# Nanobody variants against a DUF2283 domain-containing protein

Target sequence: MEMRIEIDKEVDAAYIYFKEISPGEVKKTISLNESINIDLDKDGKTIGIEILDASENLPISALKSLKANN

Starting nanobody (VHH): DVQLVESGGGLVQAGGSLRLSCAASGFTFSYYRMYWGRQAPGKGREWVSGISPASDATAYASSVKGRFTISRDNAKNTLYLQMNNLKPEDTALYYCAKNTYDEWFYLYWGQGTQVTVSS

A model of the two together, with the target as the first chain:
Amino acid sequence: MEMRIEIDKEVDAAYIYFKEISPGEVKKTISLNESINIDLDKDGKTIGIEILDASENLPISALKSLKANN
Amino acid sequence: DVQLVESGGGLVQAGGSLRLSCAASGFTFSYYRMYWGRQAPGKGREWVSGISPASDATAYASSVKGRFTISRDNAKNTLYLQMNNLKPEDTALYYCAKNTYDEWFYLYWGQGTQVTVSS
């Protein structure tokens, strides 16, 4: 398992992977708020987190790190 | 081959409504988070709305919240965007997109459908 975070700079969205996600593995999604969605597998385990409007919803230090790595 | 084909765009007066459709093929539609994005002339592409694979979570850009509604019909492999109370600033080429789960690229985009809102 490799935990990582990816950002799409064009649309300002980020995704935190707790593992590689296979197609169909996301069975349930819970909205934490208007910009943050939590993806769960069939066993209710958190496998990813989507962060929309990433520039408004992540701390500046995180944004600088992600943009430097992309 | 993955295909996303948007339709339902057109010319509408401010305050009007349009319903966009996105016909998906070449992949198991129900497995993937889907999105609408848009690109106004001379601007970069921006996300508009997203919907989880099972439709149990939706999200909207602040500029469209309360006016646009995303939905999907997994039996018909179709994504929808109901756009109400349209404003001239909503004028753009509207694209649907699917999540790819690719570590270097997040979204696969369709060709788009034009929405033009006149004052």

The site spanned strands and loops of the DUF2283 domain-containing protein. Binder R33 formed salt bridges with target D39 and E50, and binder Y35 hydrogen-bonded to E50. CDR1 also covered target P23 and G24, CDR2 lay along V26, K28 and T29, and CDR3 met I21. The framework reached target E10, V11, E34, L52 and D53.

Each variant was ranked against the reference, the best design up to that trial. All structures and outcomes were computed, and none came from an assay. Numbering is sequential along each chain, and all replacements were in the binder.

## Trial 1: D56E

The D56E variant was predicted to bind less strongly than the reference. This CDR2 residue kept its hydrogen bond to the backbone of target T29 but lost contact with K28, and binder P53 left target V26. Since the charge was unchanged, the extra length probably fitted poorly.

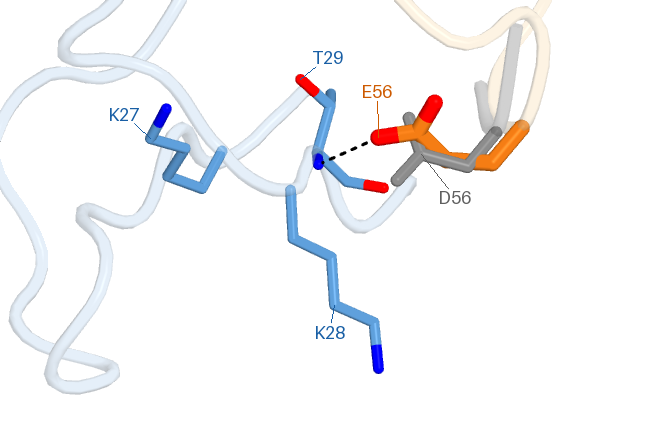
D56E beside target K27, K28 and T29, with the old side chain gray, the new one orange and target residues blue. These views use one predicted model apiece and draw its polar contacts as dashes; the text follows the consensus of the predictions, so the two can differ.

## Trial 2: A57H + Y106H

Taken together, A57H + Y106H appeared to strongly disfavor predicted binding. In the reference, CDR2 residue A57 rested against target T29, while CDR3 residue Y106 grazed target D8. The variant could not be placed reliably, so no new contacts explained the result.

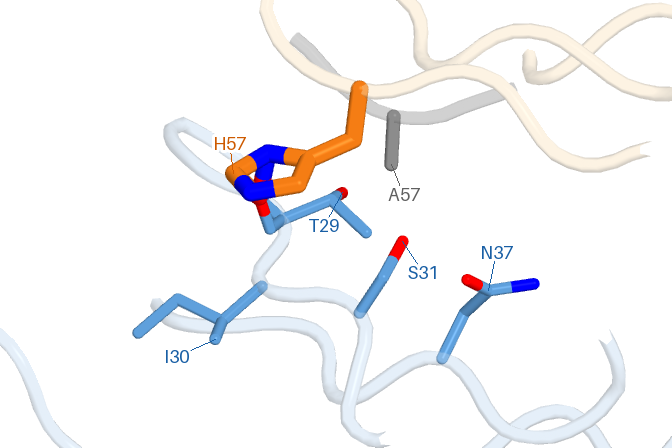
A57H with target T29, I30, S31 and N37.

## Trial 3: Y31H + Y101K

Computationally, the binder carrying Y31H + Y101K bound more favorably, and it became the reference. H31 in CDR1 preserved the contacts with target P23 and G24, while CDR3 position 101 moved from target I21 to P23. Binder R33 gained a hydrogen bond to target T29, and binder E103 a salt bridge with target R4, despite nearing the like charge of E20. These indirect gains may have helped, but neither replacement was isolated.

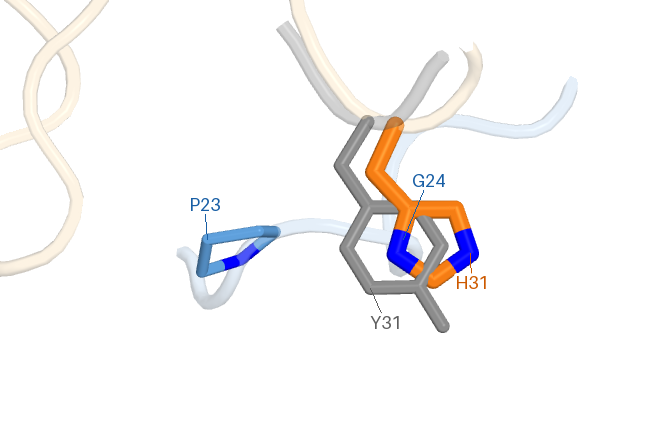
Y31H beside target P23 and G24.

## Trial 4: S52T

For S52T, the prediction was a large impairment. This CDR2 position still touched target T29, but hydrogen bonds from binder R33 to T29 and from binder W47 to target D53 disappeared. Threonine's added methyl group may have shifted the binder, at a cost that new contacts with target E10 and E50 did not offset.

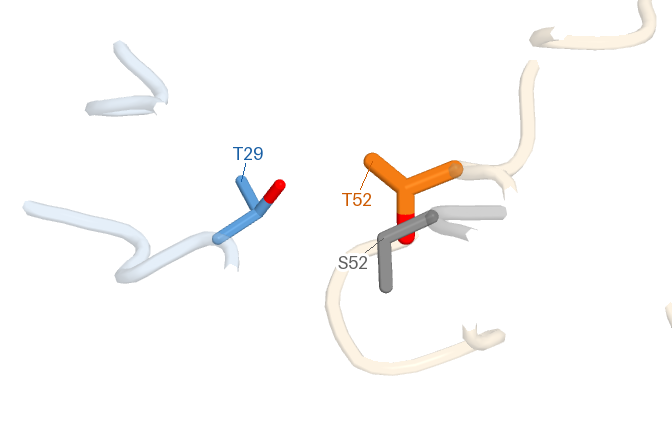
S52T beside target T29.

## Trial 5: P53L + A59L

The P53L + A59L variant was modelled as a much weaker binder than the reference. Within CDR2, L53 retained target V26, and L59 pressed against target E34, N37 and L52, which alanine had scarcely reached. However, binder D56 lost its hold on target T29, possibly because removing proline altered the loop.

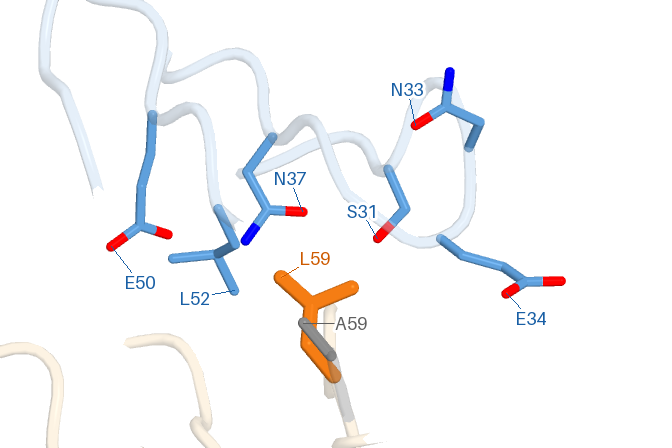
A59L among target E34, N37 and L52.

## Trial 6: A59R + E103D

The A59R + E103D variant was expected to bind less strongly than the reference. R59 hydrogen-bonded to target N37 and the backbone of E34 and S35, and D103 in CDR3 kept the salt bridge with target R4. Losses elsewhere, including binder Y35 against target E50 and binder W47 against target D53, may have outweighed the gains.

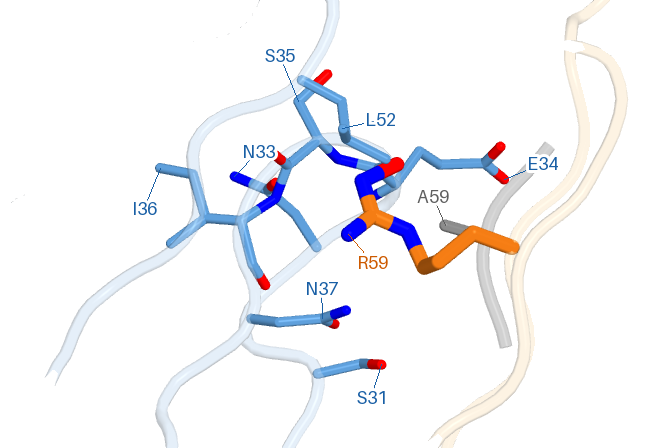
A59R among target E34, S35, I36, N37 and L52.

## Trial 7: W104G + Y106H

As a pair, W104G + Y106H appeared to disfavor modelled binding. In CDR3, W104 had covered target Y15, Y17, I21 and V26, and Y106 had hydrogen-bonded to target E6. Their replacements made only glancing contacts. Uncovering that largely hydrophobic patch was a plausible cost.

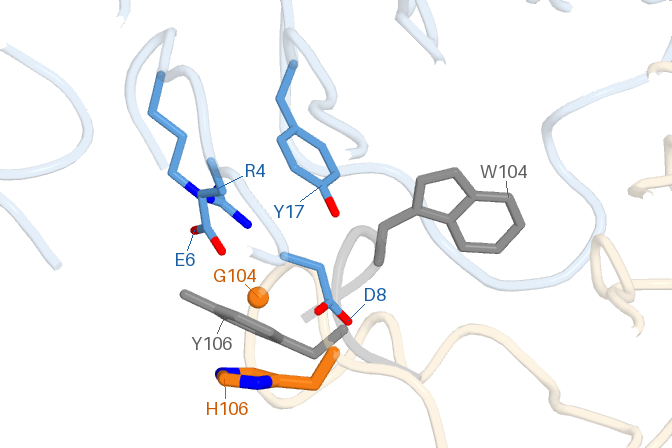
W104G + Y106H near target R4, E6, D8 and Y17, with the old binder laid onto the new pose.

## Trial 8: Y32W + F105H

In the computation, Y32W + F105H bound far less favorably than the reference. W32 in CDR1 still met target P23. In CDR3, F105 had lain across target E6 to D8, A13 to Y15, and Y17, whereas H105 retained only D8. The more polar ring probably suited this strand surface poorly, although W32 may have contributed.

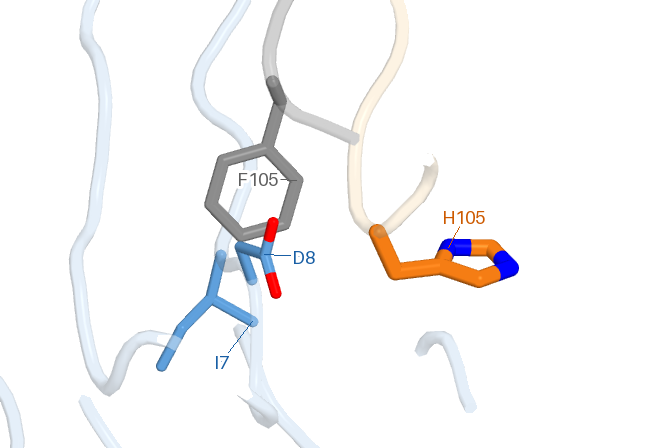
F105H near target I7 and D8, with the old binder laid onto the new pose.

## Trial 9: P53I + E103D

A large impairment was predicted for P53I + E103D. Binder P53 had contacted target V26, and binder E103 had bonded to target R4 and Y17. No dependable pose emerged for the variant, leaving the cause unresolved.

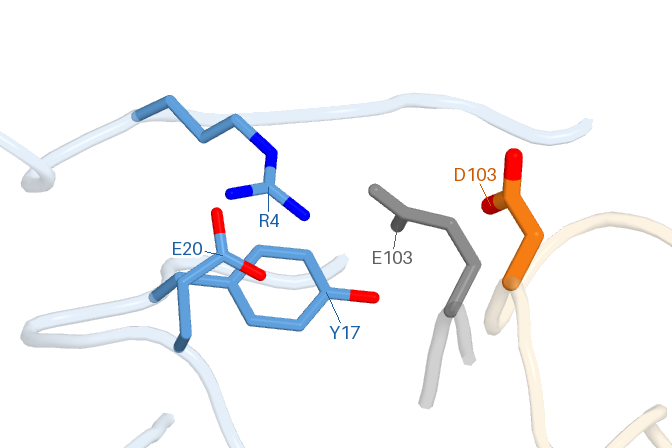
E103D with target R4, Y17 and E20.

## Trial 10: Y32P

Built from the reference, Y32P was computed to be much the weaker binder. Position 32 lost target P23, while binder W47 lost target D53 and binder E103 its salt bridge with target R4. Proline removes the aromatic ring and constrains the backbone, and either effect could have unsettled CDR1.

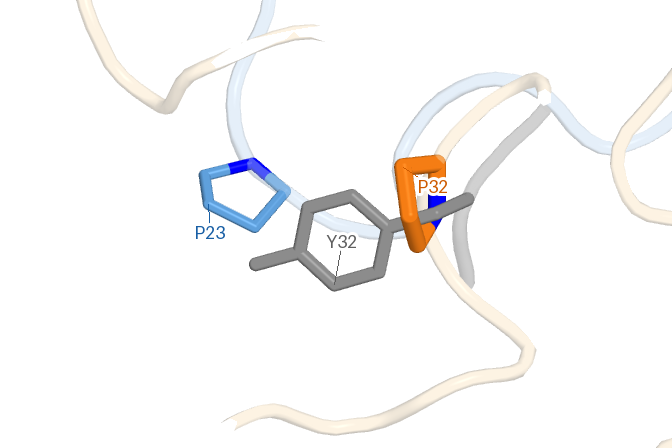
Y32P beside target P23.

## Trial 11: H31D + W104A

The H31D + W104A variant was predicted to bind far less strongly than the reference. D31 kept target P23 and G24, but A104 only brushed Y17 in the target patch that tryptophan had covered. Lost hydrophobic contact and an added negative charge facing an acidic target were both possible causes.

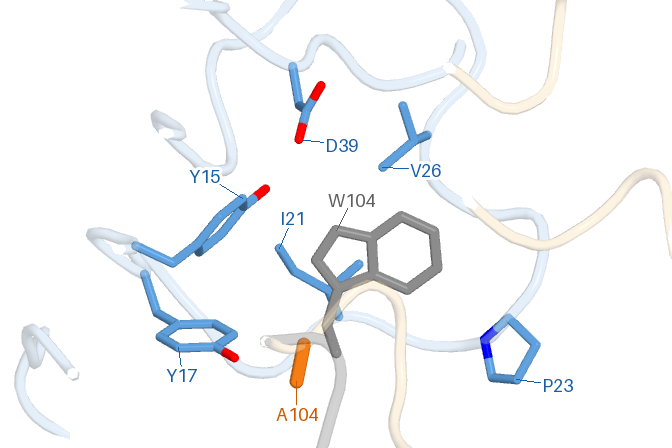
W104A near target Y15, Y17, I21 and V26.

## Trial 12: T58A

Taken on its own, T58A appeared neutral for predicted binding and was not carried forward. Both side chains at this CDR2 position scarcely reached target S31, so there was probably little to lose.

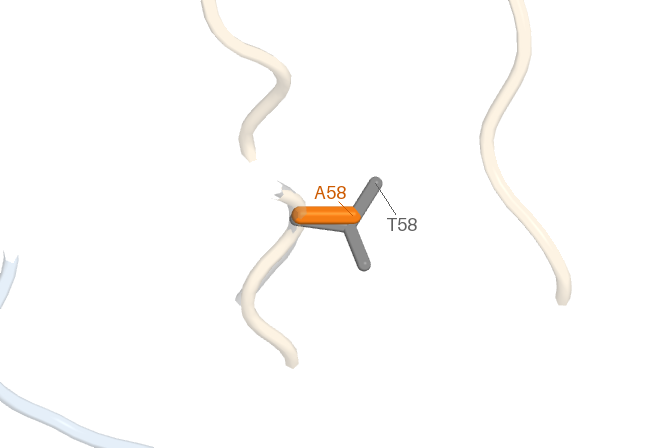
T58A, with no target residue close enough to be drawn.

## Trial 13: A59K

Computationally, the binder carrying A59K bound more favorably, and it became the reference. Where alanine had made little contact, lysine lay along target E34, S35, I36, N37 and L52 and hydrogen-bonded to S31, N37 and the backbone of N33. Its long chain and terminal amine apparently suited this polar site, outweighing losses that included binder W104's contacts with target Y17.

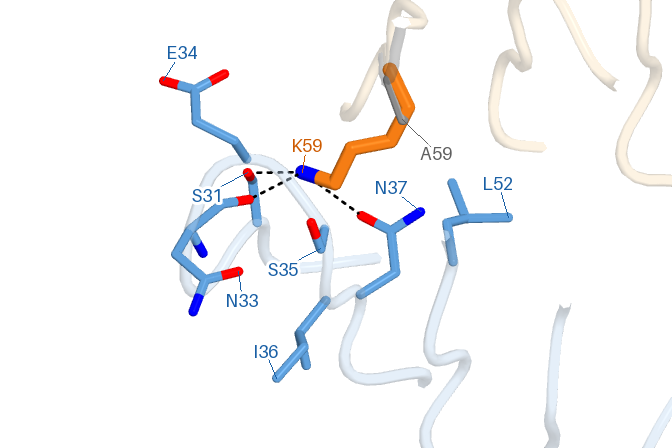
A59K among target S31, N33, E34, S35, I36, N37 and L52.

## Trial 14: D56I + E103S

For D56I + E103S, the computed outcome was a severe impairment. D56 had engaged target K28 and T29, and E103 target R4 and Y17. Removing these carboxylates may have broken useful polar contacts, but the variant's pose was too uncertain to tell.

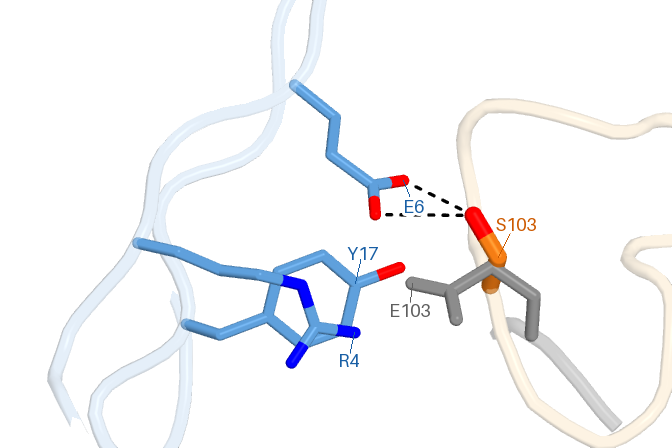
E103S with target R4, E6 and Y17.

## Trial 15: Y35F + K59F

The Y35F + K59F variant was modelled as a far weaker binder than the reference. Lacking the hydroxyl, F35 in CDR1 lost the hydrogen bond to target E50. F59 touched target N37 and L52 but made none of lysine's hydrogen bonds. Either loss of a polar group could account for the decline.

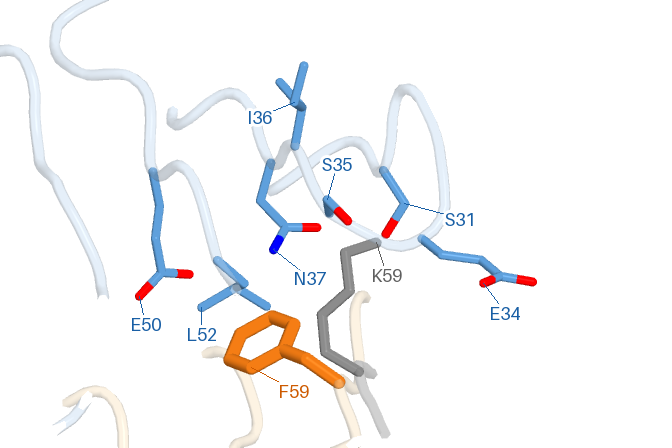
K59F among target S31, E34, N37 and L52.

## Trial 16: Y35K + K101L

The Y35K + K101L variant was predicted to bind more strongly and became the reference. K35 turned the hydrogen bond with target E50 into a salt bridge. Whereas K101 had grazed target P23, L101 settled against target Y15, Y17 and I21, with a backbone hydrogen bond to Y17.

Binder E103 and F105 gained backbone hydrogen bonds to target R4 and E6, respectively, although E103 lost its salt bridge. Charge pairing and hydrophobic burial may both have helped, but their shares were not separated.

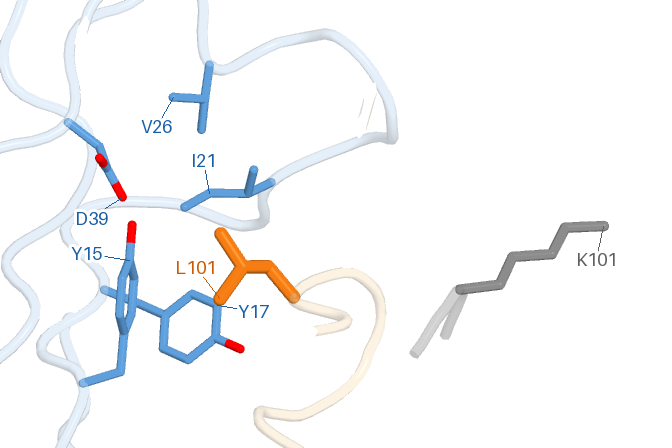
K101L near target Y15, Y17 and I21, with the old binder laid onto the new pose.

## Trial 17: K35I + P53H

Together, K35I + P53H appeared to strongly disfavor computed binding. H53 still met target V26, but I35 made no lasting contact, and binder W47 lost target D53. Removing the salt bridge with target E50 was a likely cost, possibly compounded by the loss of proline.

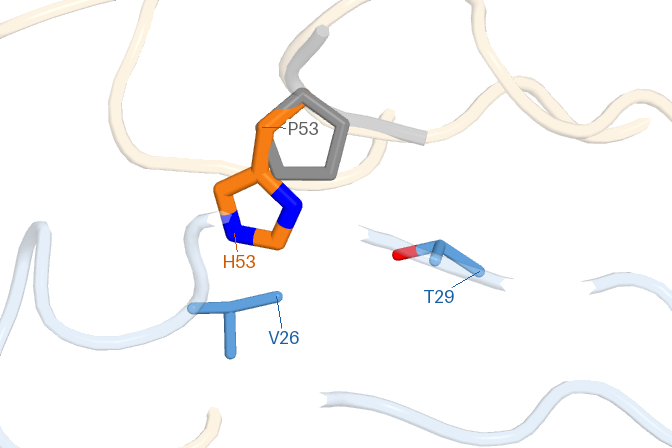
P53H beside target V26 and T29.

## Trial 18: H31Y + N99Q

Computationally, H31Y + N99Q bound comparably to the reference, which was retained. Tyrosine covered target P23 and G24 as histidine had, and CDR3 position 99 remained only marginally in contact with target E50. Either ring seemed acceptable at position 31.

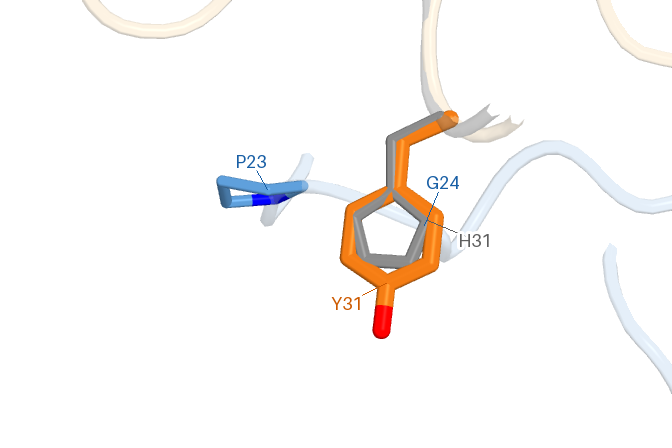
H31Y beside target P23 and G24.

## Trial 19: H31Q + S52M

The prediction for H31Q + S52M was a large impairment. Q31 lost target P23 and G24. M52 kept target T29 and reached N37, but binder P53 and D56 lost target V26 and K28, respectively. As with S52T, added bulk may have displaced the binder, though the missing ring at position 31 could also have mattered.

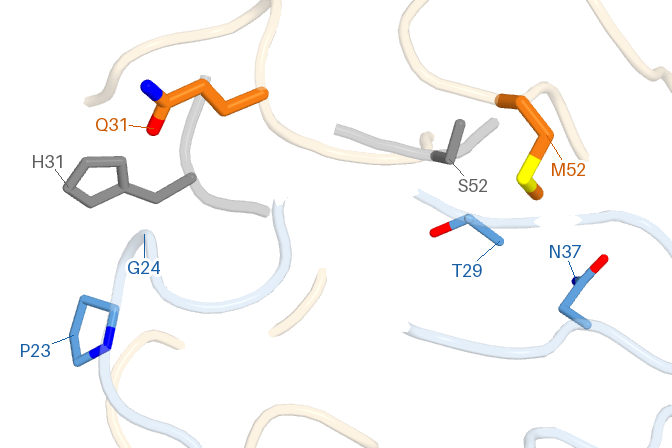
H31Q + S52M near target P23, G24, T29 and N37.

## Final design

The best design in the series came from trial 16 and carried Y31H + Y35K + A59K + Y101L relative to the start. It ranked far above the start in predicted binding, with a confidently modelled interface.

Final sequence: DVQLVESGGGLVQAGGSLRLSCAASGFTFSHYRMKWGRQAPGKGREWVSGISPASDATKYASSVKGRFTISRDNAKNTLYLQMNNLKPEDTALYYCAKNTLDEWFYLYWGQGTQVTVSS

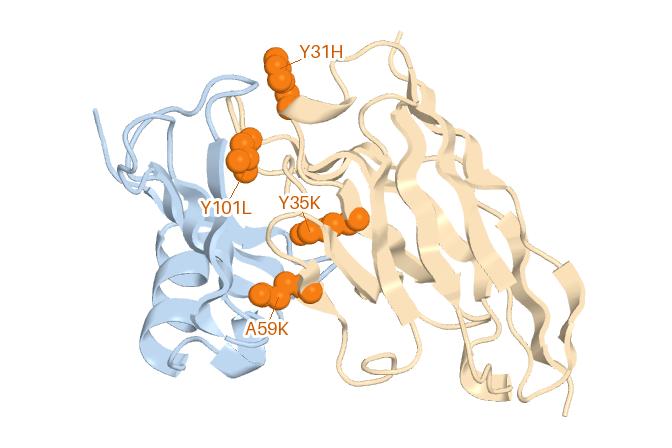
The final complex, with the target pale blue, the binder pale orange and side chains that differ from the start as orange spheres.

## What the predictions favored

The predictions favored positive charge at binder R33 and K35, facing the acidic target patch of D39 and E50. They also favored lysine at binder position 59, donating hydrogen bonds around target S31, N33 and N37. This was the only gain traced to a single replacement, and arginine, leucine and phenylalanine there were tested only in pairs that ranked lower.

Around target Y15 and Y17, the preferred design placed the hydrophobic binder residues L101 and F105, supported by CDR3 backbone hydrogen bonds. Aromatic rings at binder positions 31 and 32 covered target P23, while framework R45 paired with target E10 and framework W47 and W109 covered target V11.

The predictions argued against enlarging binder S52, lengthening D56 or placing proline at position 32. Less directly, paired replacements argued against nonpolar side chains at binder positions 35 and 59, replacing P53, shrinking W104 or making F105 more polar. Added contact at one position often failed to compensate when established contacts were lost elsewhere.